# A nanobody against an Hpt domain protein

The target, an Hpt domain protein from Bythopirellula: MKSTYEASSVKQQHRTDMPDYDLNAALERLGGSRELLRDMIGFYLEDYTILLDRIEDAAEAGDPISLARSAHSLKGLASNFDATEVIEASDATTLAARKSVGLMPEKEIAALSHAASELAEHLQAELDDGEISE

The starting nanobody, numbered sequentially like the target: QVQLVESGGGLVQAGGSLRLSCAASGFTFSINFMAWYRQAPGKEREWVAAIMFALGTTKYADSVKGRFTISRDNAKNTVYLQMNSLKPEDTAVYYCYVFNDDGYWGQGTQVTVSA

A model of the two together, with the target as the first chain:
Amino acid sequence: MKSTYEASSVKQQHRTDMPDYDLNAALERLGGSRELLRDMIGFYLEDYTILLDRIEDAAEAGDPISLARSAHSLKGLASNFDATEVIEASDATTLAARKSVGLMPEKEIAALSHAASELAEHLQAELDDGEISE
Amino acid sequence: QVQLVESGGGLVQAGGSLRLSCAASGFTFSINFMAWYRQAPGKEREWVAAIMFALGTTKYADSVKGRFTISRDNAKNTVYLQMNSLKPEDTAVYYCYVFNDDGYWGQGTQVTVSA
């Protein structure tokens, strides 16, 4: 069975359920270092729950500045992988926090938490199959 | 006009210490992470240490754990690599790498550890 070992910037998606992230582009930006790519995935898996906890704490405290800051940090982690859904949900959370008057953006926070957790599941699966990559 | 400037390299005896700096400028967006790589003559470039800017989380290659420490100064967009207990095997050109949506490499700084 032929293993997948190359991605191209114009490569057609193999299936309609292709993930919203791009590890081949991330690998290219890392100078081809698969070790660093795996460590960056490890960073995400360790840190995203901490940032989601900070987002929830800021929402409970009614603190939109801390909320926006933590959402922006989560966006930064997801940007390493071009994870569009997390990026967009982080931006939506930040915008809604700035527009809220007395109420925290619960829908946006829930969407961000869901997207971040789904990315974590996909990235964990990639670690499990990392020796096959390329 | 992104610029990465490494400094702090030099010649040191085995067991000694050096501190490398990488100053990043010209970025219009927040930096996502910075890393150090090194390349010895005739060898492939290898990763050494990384720091993720979101929470300051750090990771190290096994060969340098316990001896090297990566840190940053947010006010200066500068990352440091404190290298202690240096060994001749640490002799290499050390390169700074920065990611903020694209990847950028510095010019490198020579570290030479004499026996």

All structures and binding changes here were computed by a model of the interface, not measured.

## CDR2 and the aromatic contacts

With A54->F and L55->I in CDR2, the binder was predicted to bind worse than the starting design. Binder A54 had grazed target L51, S73 and L77, while L55 lay against target D47, I50 and L51. The candidate could not be placed reliably, so crowding by phenylalanine was only a guess.

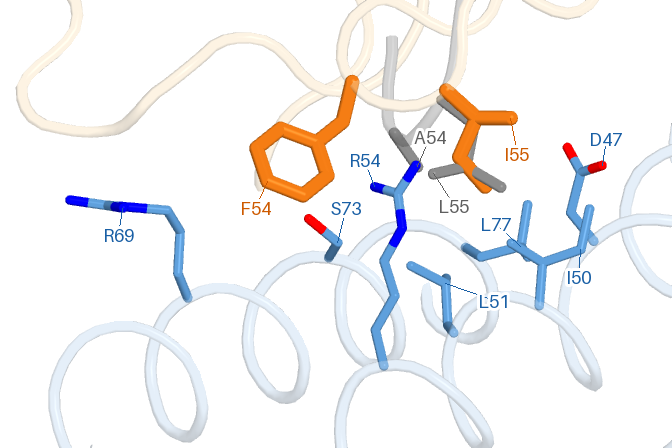
A54->F and L55->I near target D47, I50, L51 and L77, with old side chains gray, new ones orange and target residues blue. In every panel, a dashed line is a polar contact in that particular model; the discussion ignores those that don't recur across predictions.

For A35->G in CDR1 with F99->I and G103->S in CDR3, modelled binding deteriorated. Binder F99 had rested against target R29, S79 and N80, G103 had brushed R29, and A35 had no consistent partner. Isoleucine may have covered that surface less well than a ring, but no dependable pose emerged.

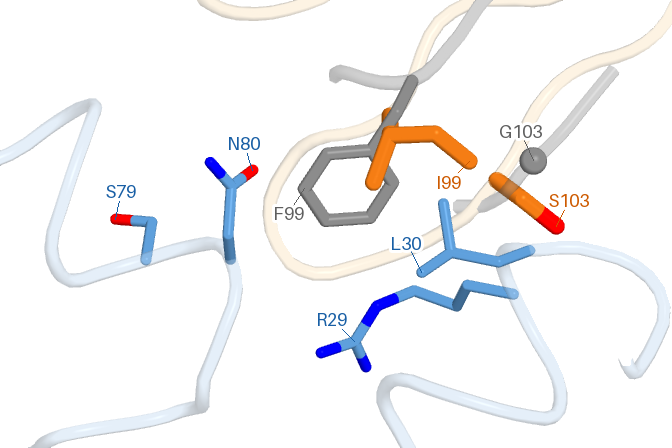
F99->I and G103->S beside target R29, S79 and N80.

When S30->T, F33->R, A54->S and T58->K went in, predicted affinity fell sharply. Binder F33 in CDR1 had nestled against target L36 and M40, whereas the other positions made only glancing contacts. The new pose was uncertain, though a charge would plausibly suit that greasy patch poorly.

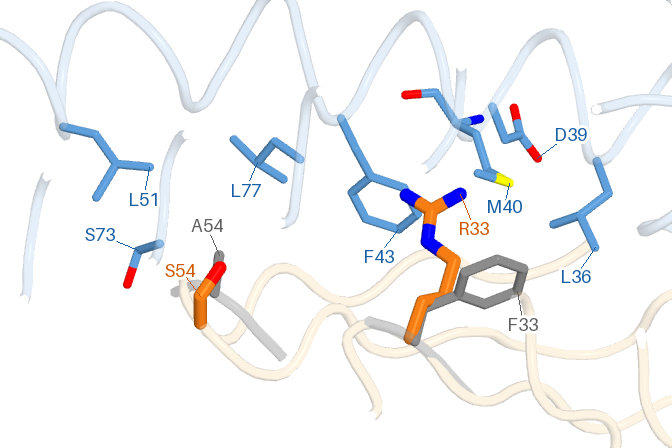
F33->R and A54->S overlaid on the earlier pose, near target L36, M40 and L77.

The candidate with L55->I and Y97->H was a weaker predicted binder than the incumbent, still the starting design. It changed the branching beside target I50 and L51 and put a smaller, more polar ring where binder Y97 had met target L30. Without a trustworthy pose, I could blame neither individually.

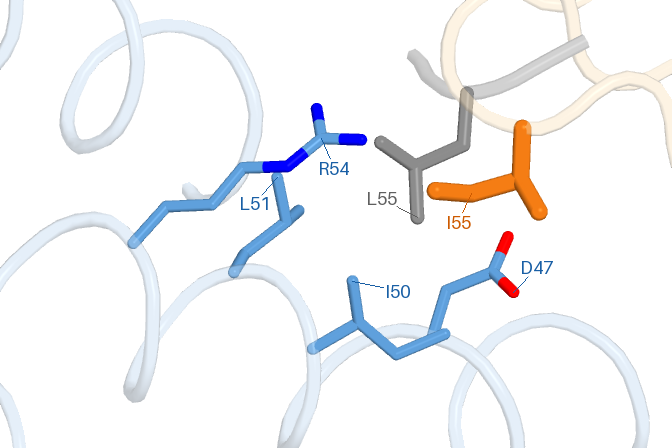
L55->I beside target D47, I50 and L51.

With F33->Y, A54->T and K59->R, the computed verdict was severe impairment. Binder K59 in CDR2 had lain along target D39 and F43 and formed a salt bridge with E46. Arginine kept the charge but changed its shape, while tyrosine added a hydroxyl at a nonpolar contact. The model found no convincing placement.

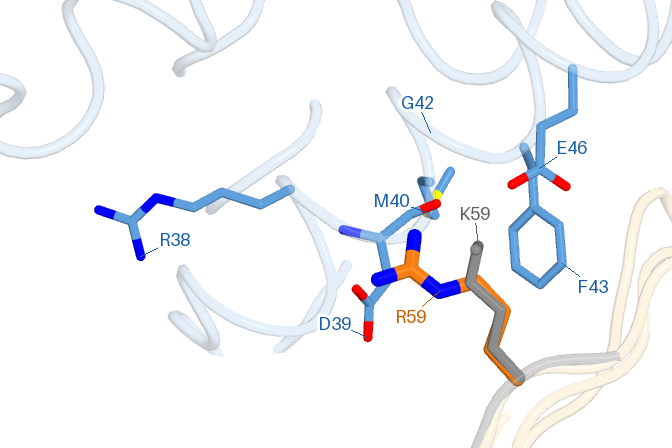
K59->R overlaid on the earlier pose, near target D39, F43 and E46.

## Around target F43 and D47

As for S30->D, T57->S and T58->A, predicted binding got better, and this candidate became the incumbent. Binder D30 in CDR1 hydrogen-bonded to target H72, which serine had only skimmed. In CDR2, S57 kept threonine's contact with target F43 and hydrogen bond to D47, and A58 stayed marginal, though A50 lost F43. The new bond was a plausible contributor, but was not tested alone.

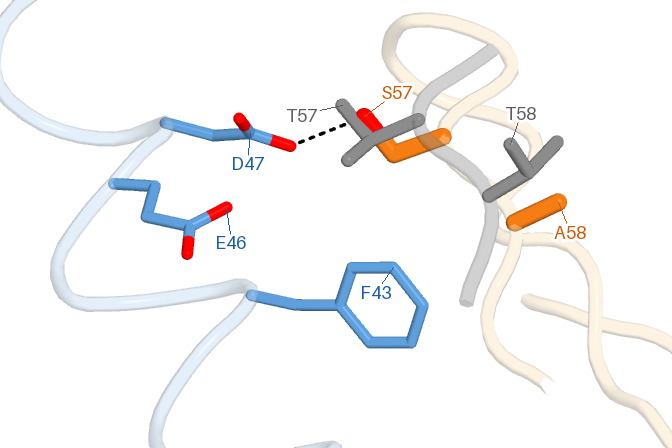
T57->S and T58->A near target F43, E46 and D47.

Carrying L55->M, S57->Y, Y97->F and F99->L, the binder was expected to bind much worse. Tyrosine was bulky for serine's place beside target F43 and D47. Binder Y97 now hydrogen-bonded to the backbone of target R29 in the incumbent, and phenylalanine lacked its hydroxyl. No reliable pose was available to test either explanation.

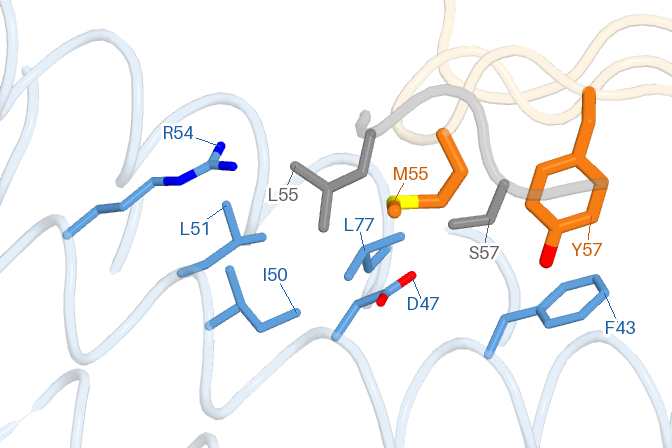
L55->M and S57->Y near target F43, D47 and L51.

For F33->Y, L55->Y and F99->L, modelled binding deteriorated badly. Each disturbed an established contact: binder F33 with target L30, M40 and N80, L55 with D47, I50 and L51, and F99 with R29, S79 and N80. What replaced them could not be modelled with confidence.

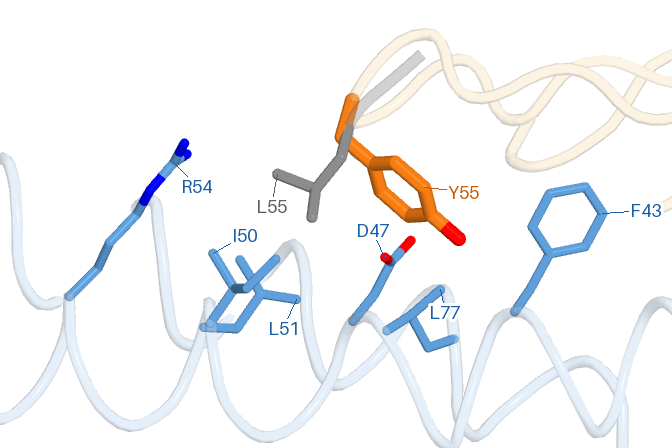
L55->Y overlaid on the earlier pose, near target D47, I50 and L51.

Introducing L55->T and D102->G raised predicted affinity, and both were carried forward. Binder T55 stayed against target D47 and I50 and added a hydrogen bond to D47, suggesting that a small hydroxyl side chain suited this acidic edge. Position 102 in CDR3 had no regular partner before or after. The binder's A54 backbone gained a hydrogen bond to target R54 and A50 recovered F43, while D30 lost H72 and A54 lost L77.

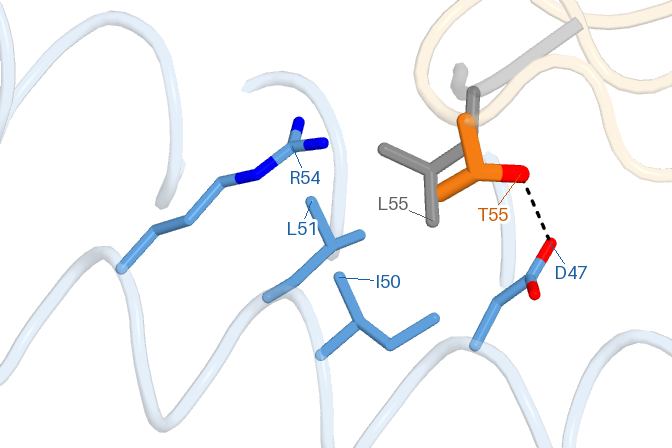
L55->T beside target D47, I50, L51 and R54.

## CDR1, CDR3 and the framework face

Set against this incumbent, the candidate with F29->G, F33->Y, S57->N and Y97->Q was a far weaker predicted binder. Binder Y33 kept target M40 and F43 but lost L36, Q97 lost the bond to R29, and G29 gave up a faint contact with H72. Framework Y37 also lost its bond to the target L30 backbone. Binder N57 added a hydrogen bond to target E46, apparently too little to compensate.

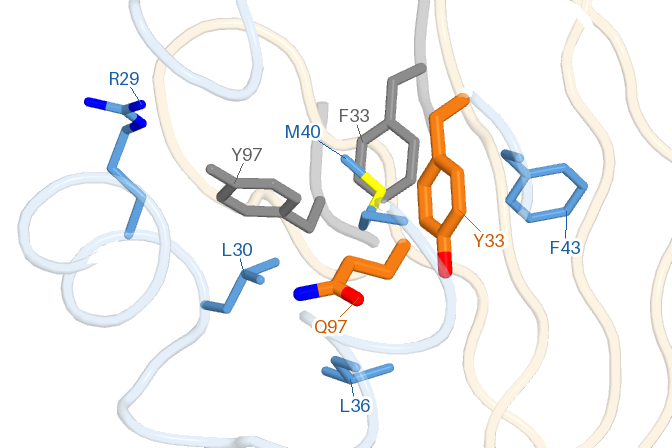
F33->Y and Y97->Q near target R29, L30, L36 and M40.

With F53->W, A58->T, N100->L and G103->P, the computed verdict was a large improvement, making a new incumbent. Binder P103 settled against target R29, where glycine had made no lasting contact, and may also have stiffened CDR3. W53 and L100 had no consistent target partner, and T58 only grazed target F43. In CDR1, D30 regained its bond to target H72, N32 bonded to N80, and F33 traded L36 for N80. Binder M52 lost target L77, and F99 lost S79. Proline's share of the gain was not isolated.

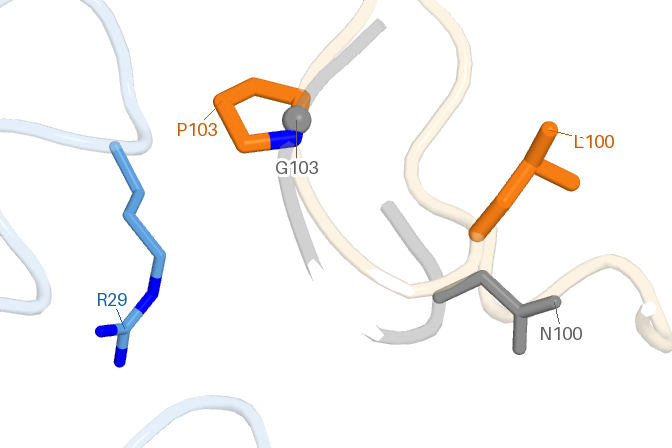
G103->P and N100->L, with target R29.

As for T55->G, S57->T and P103->G, predicted binding got much worse. The glycines removed the hydroxyl bonded to target D47 and the ring against target R29. They seemed likelier causes than T57, which had made serine's contacts in the starting design, but the pose was unresolved.

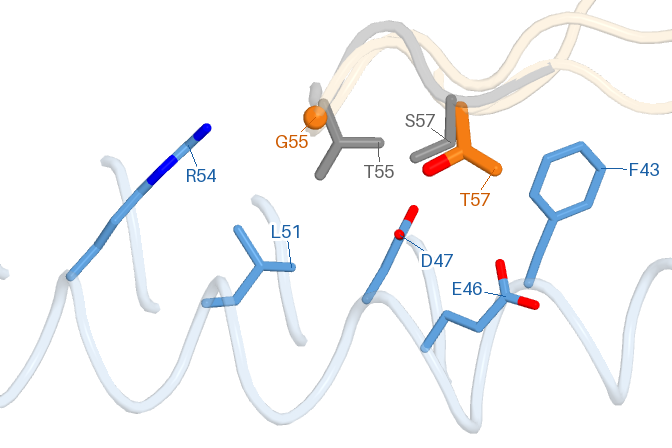
T55->G and S57->T overlaid on the earlier pose, near target F43, D47 and L51.

With T55->N, K59->N, Y97->F and P103->N, the binder was expected to bind worse. It adopted a different pose, with N55 bonding to target D39 instead of D47. Binder N59 gave up the E46 salt bridge and bonded to the backbone of target L30 and G31, while F97 and N103 only brushed R29. The original polar contacts had perhaps helped set the binder's orientation.

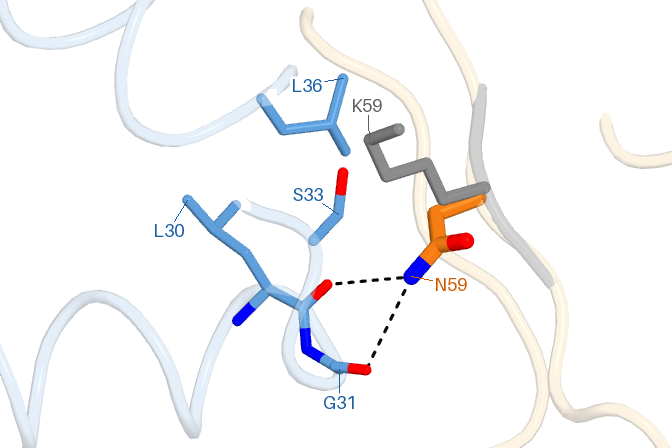
K59->N near target L30, G31, S33 and L36, with the old binder overlaid on the new pose.

For F29->S, D30->S, T55->L and P103->G, modelled binding deteriorated steeply. Binder L55 lay against target D47, I50 and L51 without threonine's hydrogen bond, S30 lost the bond to H72, and G103 left R29. Binder position 29 made no firm contact either way. The A54 backbone bond to target R54 and framework W105's contact with target G31 also vanished, so the cost may have been spread widely.

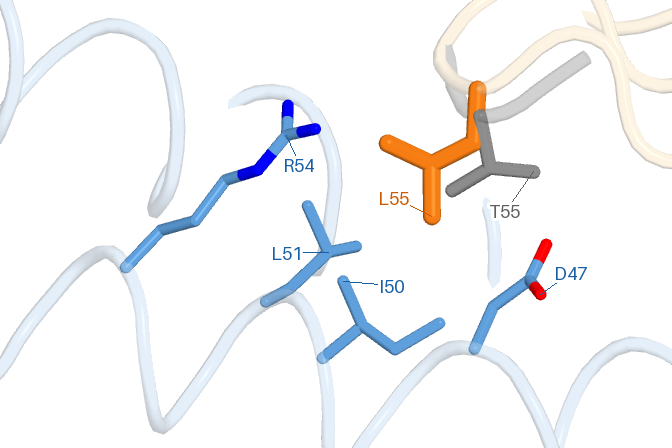
T55->L beside target D47, I50, L51 and R54.

## The flanks at target R29 and E46

When F99->I and P103->Y went in, predicted affinity dropped a long way. Binder Y103 still lay against target R29, but I99 lost R29 and only skimmed N80. Binder F33 also lost target N80, and M52 lost M40. Merely reaching R29 from position 103 seemed insufficient; the F99 ring, proline's rigidity or both may have mattered.

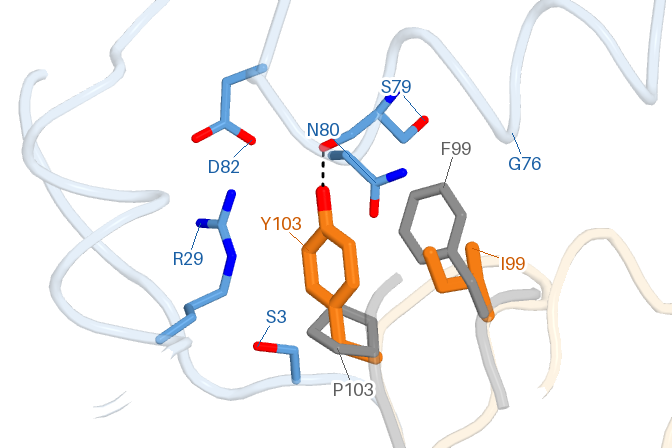
F99->I and P103->Y near target R29 and N80, with the old binder overlaid on the new pose.

The candidate with D30->Y, F33->R, A50->S and T58->L was a much weaker predicted binder than the incumbent. The pose shifted, and binder R33 left target L30, M40 and N80 for F43 and a salt bridge with D47. Binder Y30 touched target H72 without bonding, S50 kept F43, and L58 lost contact. Binder N32 and Y37 lost their hydrogen bonds, and framework E44 approached the like-charged target E35. The salt bridge apparently did not repay the displacement.

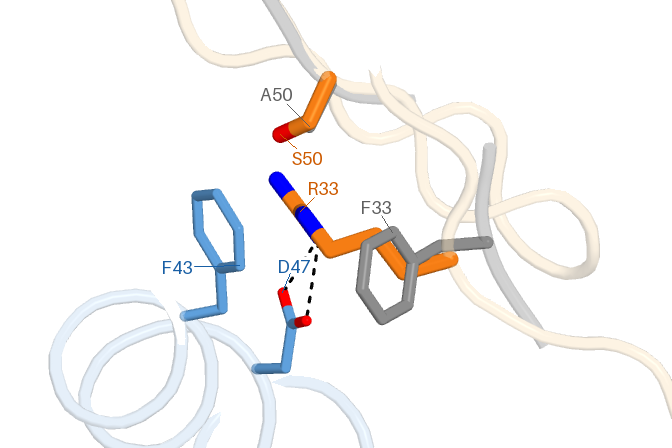
F33->R and A50->S near target F43 and D47, with the old binder overlaid on the new pose.

With A54->V, K59->R, Y97->F and F99->L, the computed verdict was heavy impairment. Binder R59 kept the salt bridge to target E46, added another to D39, and bonded to the D39 and G42 backbone. However, V54 exchanged the backbone bond to target R54 for contact with S73, F97 lost its bond to R29, and L99 left R29 and only grazed N80. Those losses seemed to outweigh arginine's additions.

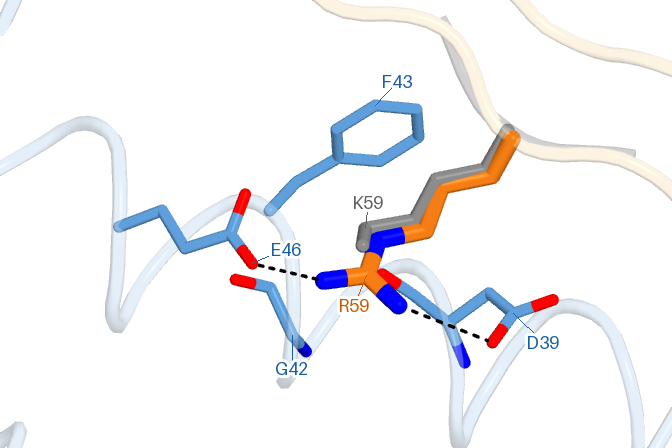
K59->R beside target D39, G42, F43 and E46.

## What this target wants

The best design came from the candidate that introduced F53->W, A58->T, N100->L and G103->P. It retained S30->D, T57->S, L55->T and D102->G, had a confidently modelled interface, and was predicted to bind far better than the start.

Its sequence: QVQLVESGGGLVQAGGSLRLSCAASGFTFDINFMAWYRQAPGKEREWVAAIMWATGSTKYADSVKGRFTISRDNAKNTVYLQMNSLKPEDTAVYYCYVFLDGPYWGQGTQVTVSA

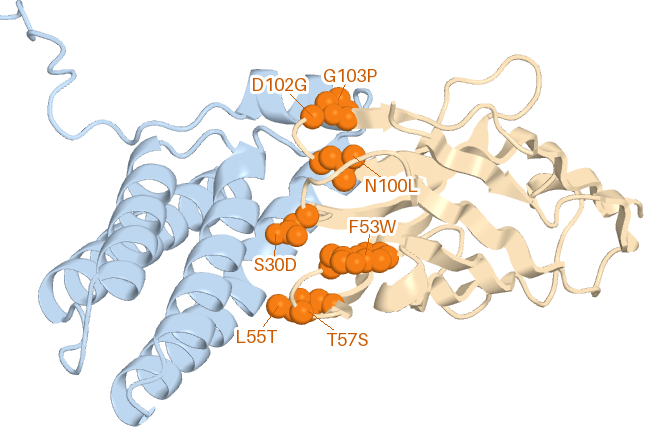
The final complex, with the target pale blue, the binder pale orange and side chains that differ from the start as orange spheres.

The predictions favored nonpolar cover for the target's helical face: binder F33 against L30 and M40, A50 and M52 against F43, and framework W47 against L36. Around the edge they favored well-placed polar groups, with the small hydroxyls of binder T55 and S57 at target D47, K59 at E46, D30 at H72 and N32 at N80. At target R29 they favored rings, with binder Y97 bonding to its backbone and F99 and P103 lying alongside, while framework Y37 held the neighboring L30 backbone.

They disfavored candidates with arginine or tyrosine at binder position 33, aliphatic residues at 99, bulk at 57, or replacements for Y97, K59 or P103. Extra salt bridges did not rescue candidates that lost established contacts. Because substitutions always came in groups, these preferences remained inferences about each position.